# Nanobody interface with a DUF4313 protein

The nanobody covered a surface of strands, with neighboring loops and a stretch of helix, on a DUF4313 domain-containing protein from Ruminococcus gnavus. Nothing here was measured: all structures and outcomes were predicted.

Target sequence: MTNRRILDYNWEYGTEKIMIHVGKYESGGLYIGMLCEIDGNLEFFSDLTKNIPGYELAYNEAYITYDFRKSNLAFIERYKLGVLKPAYARSGFCTYPMVAFDLKRLAELDPEGTKQFAQQVGIELG

Starting nanobody: QVQLQESGGGLVQAGGSLRLSCAASGNISGIGLMGWYRQAPGKEREFVAGINRSGIPNYADSVKGRFTISRDNAKNTVYLQMNSLKPEDTAVYYCAVFAFDNENGLIRKEYWGQGTQVTVSS

Structure prediction before any mutation:
Amino acid sequence: MTNRRILDYNWEYGTEKIMIHVGKYESGGLYIGMLCEIDGNLEFFSDLTKNIPGYELAYNEAYITYDFRKSNLAFIERYKLGVLKPAYARSGFCTYPMVAFDLKRLAELDPEGTKQFAQQVGIELG
Amino acid sequence: QVQLQESGGGLVQAGGSLRLSCAASGNISGIGLMGWYRQAPGKEREFVAGINRSGIPNYADSVKGRFTISRDNAKNTVYLQMNSLKPEDTAVYYCAVFAFDNENGLIRKEYWGQGTQVTVSS
């Protein structure tokens, strides 16, 4: 049983009920994605972040995926997940904005995922 | 680990059809989504279609009604039936698998195929 909070994700196809999932990439960086519930089971809905190798990031920083970027940035702002930084990464012909996420806020939304992430990267949530 | 092999690409005239397939091998437990992305020259890779563990499909607006994703669980294979093809569908099509590690679900994993070229002439 998950103790994730259910949030509204607004995009061009309407509004979806989702829960955030806090984790990490194999490279060690912060991962944030979205899950939905279908017939009592958690299912992958979409990624919020994008793993772009070759950039140094603080433990709470991540680039935002290009797919549905406007909706993703609005969602981050609405739920106060973090602060848009003036930094970005380039991959191919696209640029990806960086957000500095608030891990205490993430812990309110996905307590178990955020706790495990914090433990793996060696930080305390206070 | 998961290995992906795409097939079925080629050259086709506008209005034609192609069927792509993607065979997955290796340890596939914990797979959350299988799907197709495409990348045209000078553009970013974009989502085309996906199908989750429950078999529920999702499509990009640009392909709805023309493309159909399906899966064969016995073969660990996903298919993309592409009908009414247009020149703007010309791209390299990539199979993708998005998953989480089997132990605690913390590690986000993604696997990509090598890509298969689809060229739609006018």

Numbering is sequential along each chain and follows no antibody scheme. A script chose the swaps, all in the binder, and each trial was built on and compared with the best design so far, called the reference.

## CDR2 and the CDR3 backbone pairing

Trial 1 set S54D, N104I and R108P against the target: strongly unfavorable in prediction. The variant could not be placed reliably. In the reference, S54 in CDR2 had hydrogen-bonded to target E43, and N104 in CDR3 to target Q116. R108, also in CDR3, had paired backbones with target K24, rested on Y25 and Y31, and formed a salt bridge with D47. Proline lacks both the charge and the backbone NH, while aspartate might have repelled target E43, so several causes were plausible.

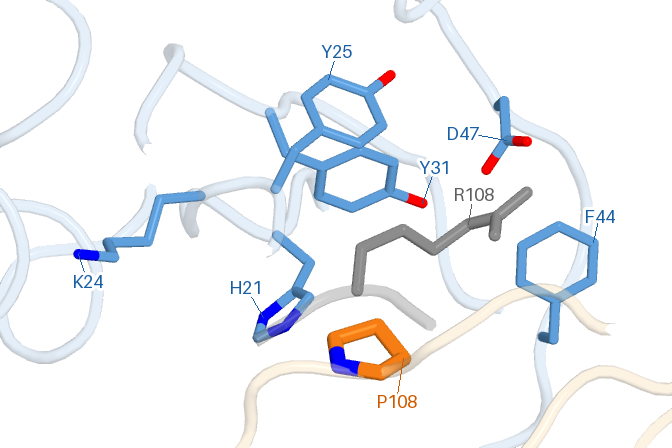
R108P laid onto the earlier pose near target K24, Y25, Y31 and D47, with the old side chain gray, the new one orange and target residues blue. The close-ups each come from a single predicted structure, whose polar contacts are dashed; the text counts only contacts that most of the models share.

Following I56F, F98G and R108Q in trial 2, the binder was predicted to bind much less tightly. No dependable pose emerged. I56 in CDR2 had touched target I38, and F98 in CDR3 had lain against target F44. Glycine removed that ring contact and glutamine the charge facing target D47, either of which could have mattered.

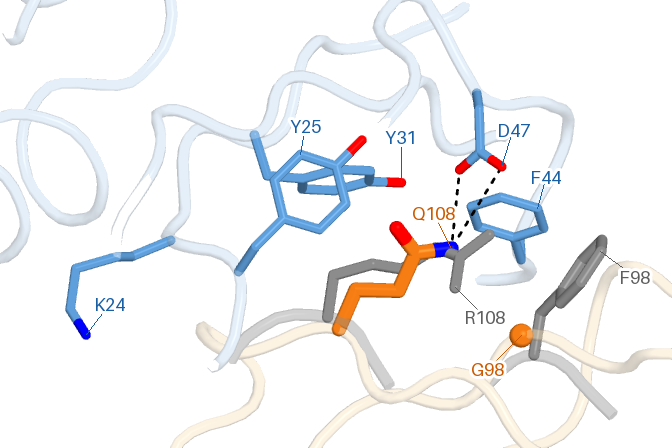
R108Q and F98G with target Y25, Y31, F44 and D47.

In trial 3, the CDR3 swaps F100R and L106Y seemed to leave predicted affinity far lower. The binder's position became uncertain. F100 had nestled among target H21, Y31 and F44, while L106 had met target G23, Q116 and Q120 and paired backbones with K24. Both swaps brought polar groups to sites previously filled by nonpolar side chains, a possible burial penalty.

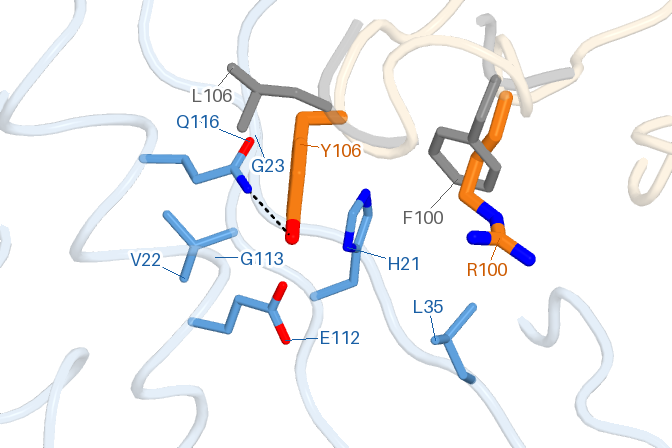
L106Y and F100R with target H21, G23, L35 and Q116.

Trial 4 set L33I and S54G against the target: essentially no predicted effect, and neither was kept. In CDR1, isoleucine met target F44 as leucine had. Glycine gave up the hydrogen bond to target E43, suggesting that this bond contributed little.

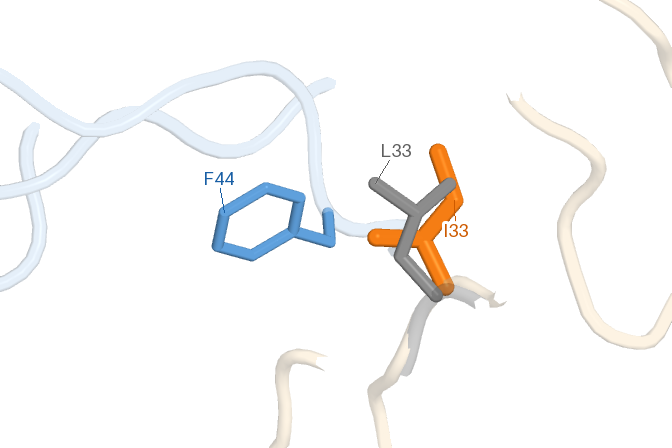
L33I beside target F44.

Following I56N and R108K in trial 5, the binder was expected to bind far less tightly. It found no convincing placement. Asparagine put a polar group where isoleucine had met target I38. Lysine kept the charge for target D47 but lacked arginine's flat guanidinium group, which suits tyrosine rings. Charge alone may have been insufficient, although the two swaps were not separated.

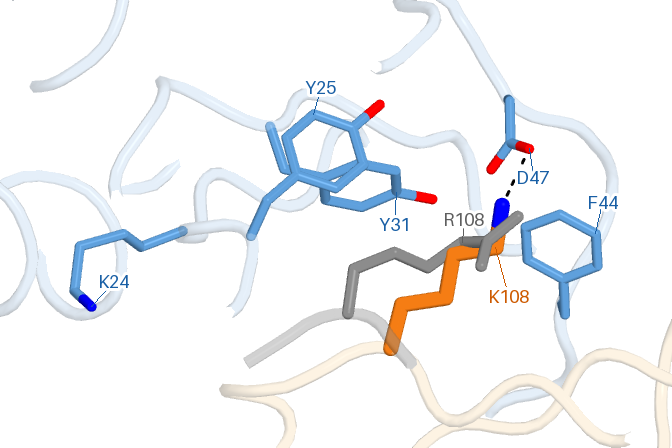
R108K with target K24, Y25, Y31 and D47.

In trial 6, L33N, F100I, N104S and I107T appeared to leave predicted affinity about where it was, so the starting design remained the reference. N33 still met target F44, and I100 retained target H21 and Y31 but not F44. S104 lost the bond to target Q116, while T107 hydrogen-bonded to target K24 and stayed against E26. Binder E44 also stopped resting on target C94, and binder G105 lost its backbone bond to target H21. These losses were apparently minor or offset.

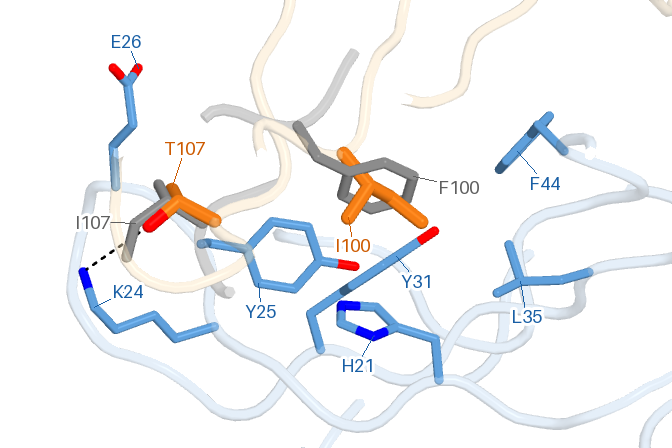
F100I and I107T with target H21, K24, E26 and Y31.

## CDR2 and the seat of binder position 106

Trial 7 set S54G, I56L, N58F and L106F against the target: predicted to be favorable, and this became the reference. The binder shifted. In CDR2, F58 reached target W11, Y13 and F68, where asparagine had made no lasting contact. L56 met target W11 and E16, G54 grazed target I38, and binder R53 engaged target I38 and D39.

F106 left the pairing with target K24 to lie among R4, H21, L35 and L42, bonding to H21 through its backbone. Binder E44, G105 and I107 lost contacts. Burial of the new aromatic rings may have outweighed those losses, but no single swap could be credited.

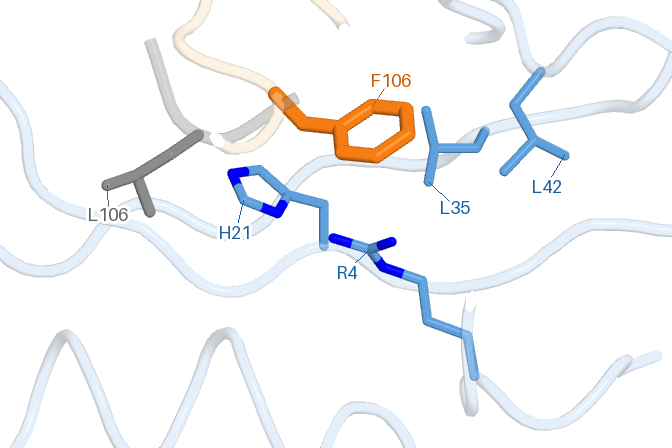
L106F near target R4, H21, L35 and L42, with the old binder laid onto the new pose.

Following L56F, F58W and F106Y in trial 8, the binder was predicted to bind less tightly. F56 kept target W11 but lost E16, and W58 had the same aromatic neighbors as before. Y106 moved toward target G23, E112, G113 and Q116, and the backbone pairing with K24 returned. Binder R53, however, released target I38 and D39. The larger side chains may have fitted the reference pose poorly.

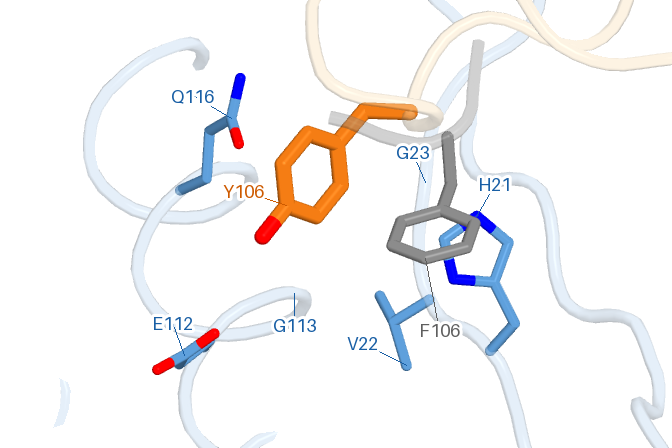
F106Y near target H21, G23, E112 and Q116, with the old binder laid onto the new pose.

In trial 9, F98W and R108G seemed to leave computed affinity much lower. No trustworthy complex resulted. Tryptophan may have crowded target F44, while glycine removed the side chain that had lain on target Y31 and formed the salt bridge with D47.

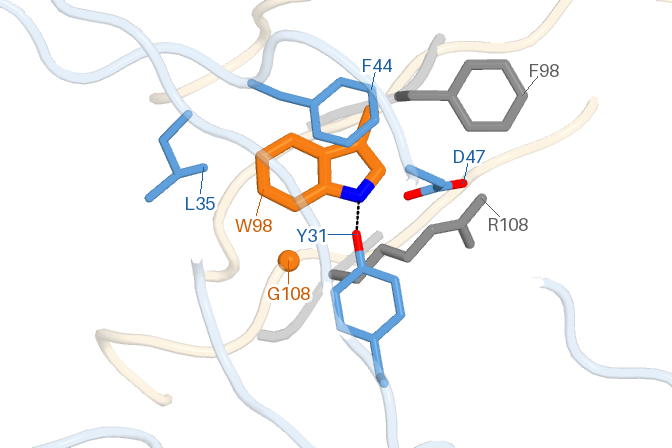
F98W and R108G with target Y31, F44 and D47.

Trial 10 set F58S, N102G and F106L against the target: unfavorable in prediction. S58 lost the target's aromatic cluster, and G102 in CDR3 lost a hydrogen bond to the backbone of target L42. The binder moved, with L106 paired to target K24 and lying against G23, Q116, F117 and Q120, while binder R53 left target I38 and D39. The recovered CDR3 contacts apparently did not make up for the losses.

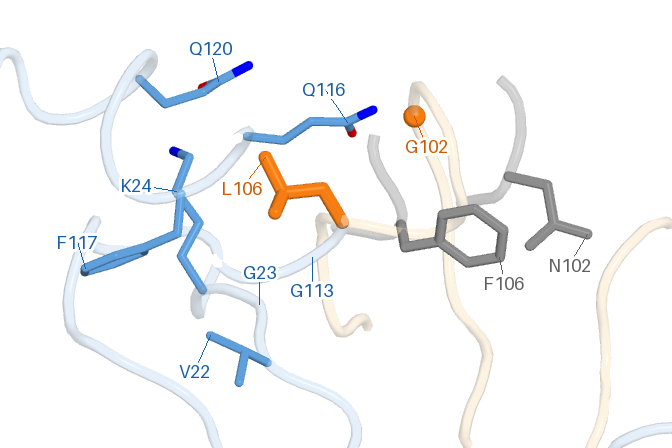
F106L and N102G near target K24, Q116, F117 and Q120, with the old binder laid onto the new pose.

## The loops around target F44 and K24

Following N52E and N102F in trial 11, the binder was expected to bind much less tightly. Its placement was unresolved. N52 in CDR2 had rested on target I38, and glutamate brought a negative charge toward a region bearing target D39 and E43. Phenylalanine's side chain could not hydrogen-bond to the backbone of target L42. Either change might have been responsible.

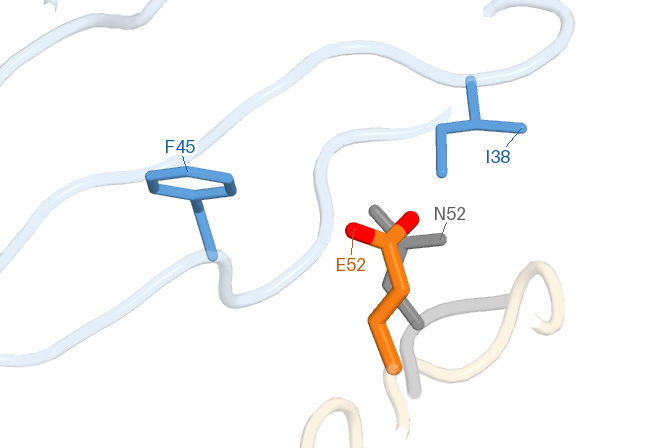
N52E with target I38 and F45.

In trial 12, G32N, D101E and I107T appeared to leave predicted affinity far higher, and all were carried forward. T107 met target E26, where isoleucine had lacked a stable contact in the reference. N32 in CDR1 only brushed target F44, and CDR3 position 101 had no regular partner before or after.

The pose changed, bringing binder I31 onto target L35, L42 and E43 and taking binder R53 off target I38 and D39. Binder F106 now paired with target K24 beside the helix. The swapped residues' own contacts explained little, so the gain may have come from this reseating.

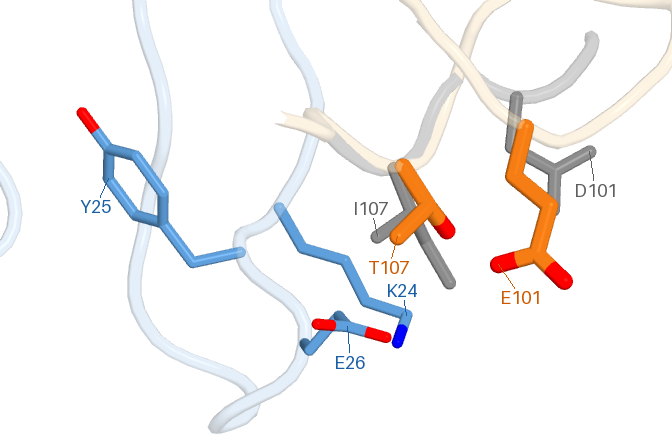
I107T and D101E near target K24, Y25 and E26, with the old binder laid onto the new pose.

Trial 13 set N52R and F98G against the target: predicted to be strongly unfavorable. R52 kept asparagine's bond to the backbone of target F44 and also reached F45, but G98 lost touch with F44. Although binder F58 gained target F68, binder I31 lost target L35 and E43, and framework E44 lost its bond to target F93. A cavity at position 98 or crowding by arginine could have loosened the fit.

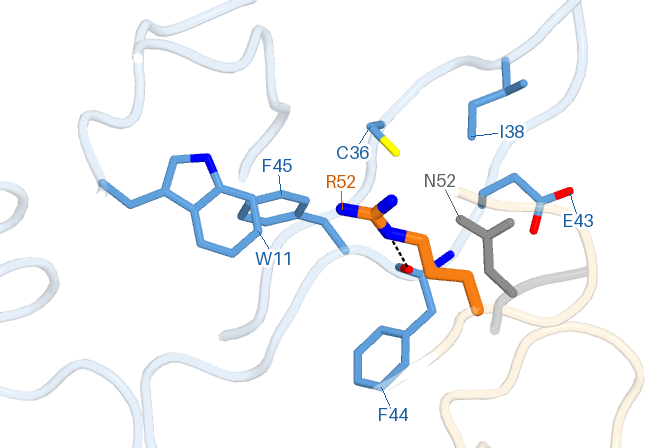
N52R with target I38, E43, F44 and F45.

Following L33R and F106L in trial 14, the binder was predicted to bind less tightly. R33 still lay against target F44, but binder I31 lost target L35. L106 kept the backbone pairing with target K24 yet no longer reached F117, while binder T107 gained a bond to K24. The missing ring or the new charge beside a hydrophobic patch may have caused the decline.

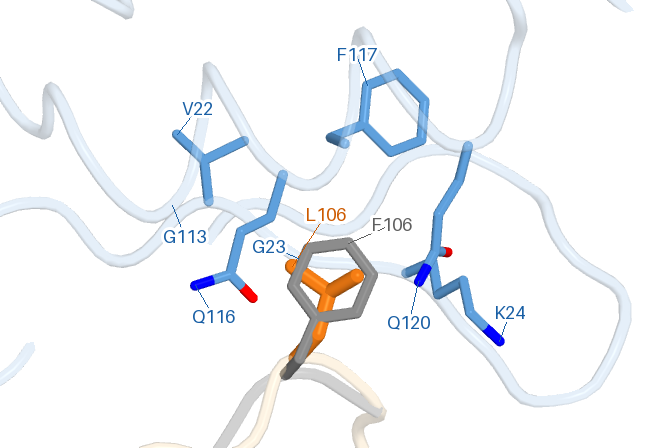
F106L with target G23, K24, Q116 and F117.

In trial 15, F98L and E110D seemed to leave predicted affinity higher, giving a new reference. L98 only skimmed target F44, CDR3 position 110 had no persistent contact in either form, and binder F58 lost target W11. These contacts did not explain the improvement.

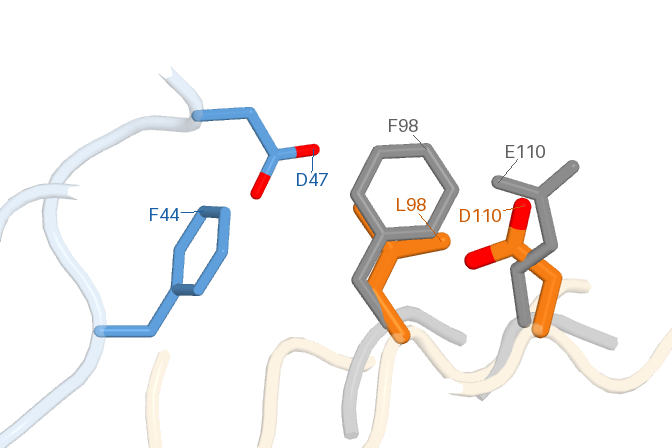
F98L and E110D with target F44 and D47.

## The whole interface

The trial 15 design was the best overall and was predicted to bind far better than the start. It carried G32N, S54G, I56L, N58F, F98L, D101E, L106F, I107T and E110D.

Final nanobody: QVQLQESGGGLVQAGGSLRLSCAASGNISGINLMGWYRQAPGKEREFVAGINRGGLPFYADSVKGRFTISRDNAKNTVYLQMNSLKPEDTAVYYCAVLAFENENGFTRKDYWGQGTQVTVSS

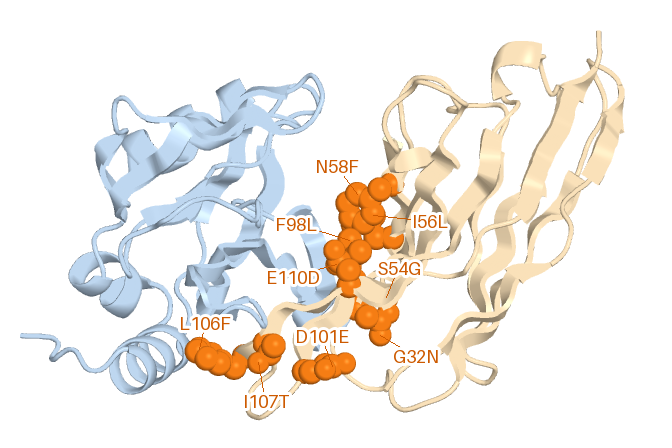
The final complex, with the target pale blue, the binder pale orange and side chains that differ from the start as orange spheres.

The predictions favored a CDR3 that paired its backbone with target K24 through positions 106 and 108. Phenylalanine appeared to suit 106, against target G23, Q116 and F117, and arginine suited 108, on target Y25 and Y31 with a salt bridge to D47. Binder T107 and positively charged K109 met target E26.

Around target F44, the predictions favored nonpolar side chains at binder positions 31, 98 and 100, with leucine sufficient at 98, while position 33 tolerated leucine, isoleucine or asparagine. Neutral binder N52 bonded to the target backbone, R53 formed a salt bridge with target E43, and aromatic F58 rested on target F45. Binder E44 added a hydrogen bond to target F93, as did D61 and K64 to target Y13.

The predictions disfavored every variant that replaced R108, put glycine or tryptophan at 98, introduced a charge at 33, 52 or 100, or exchanged F106 for leucine or tyrosine. Because each of these swaps came with others, the preference at any one position remained an inference.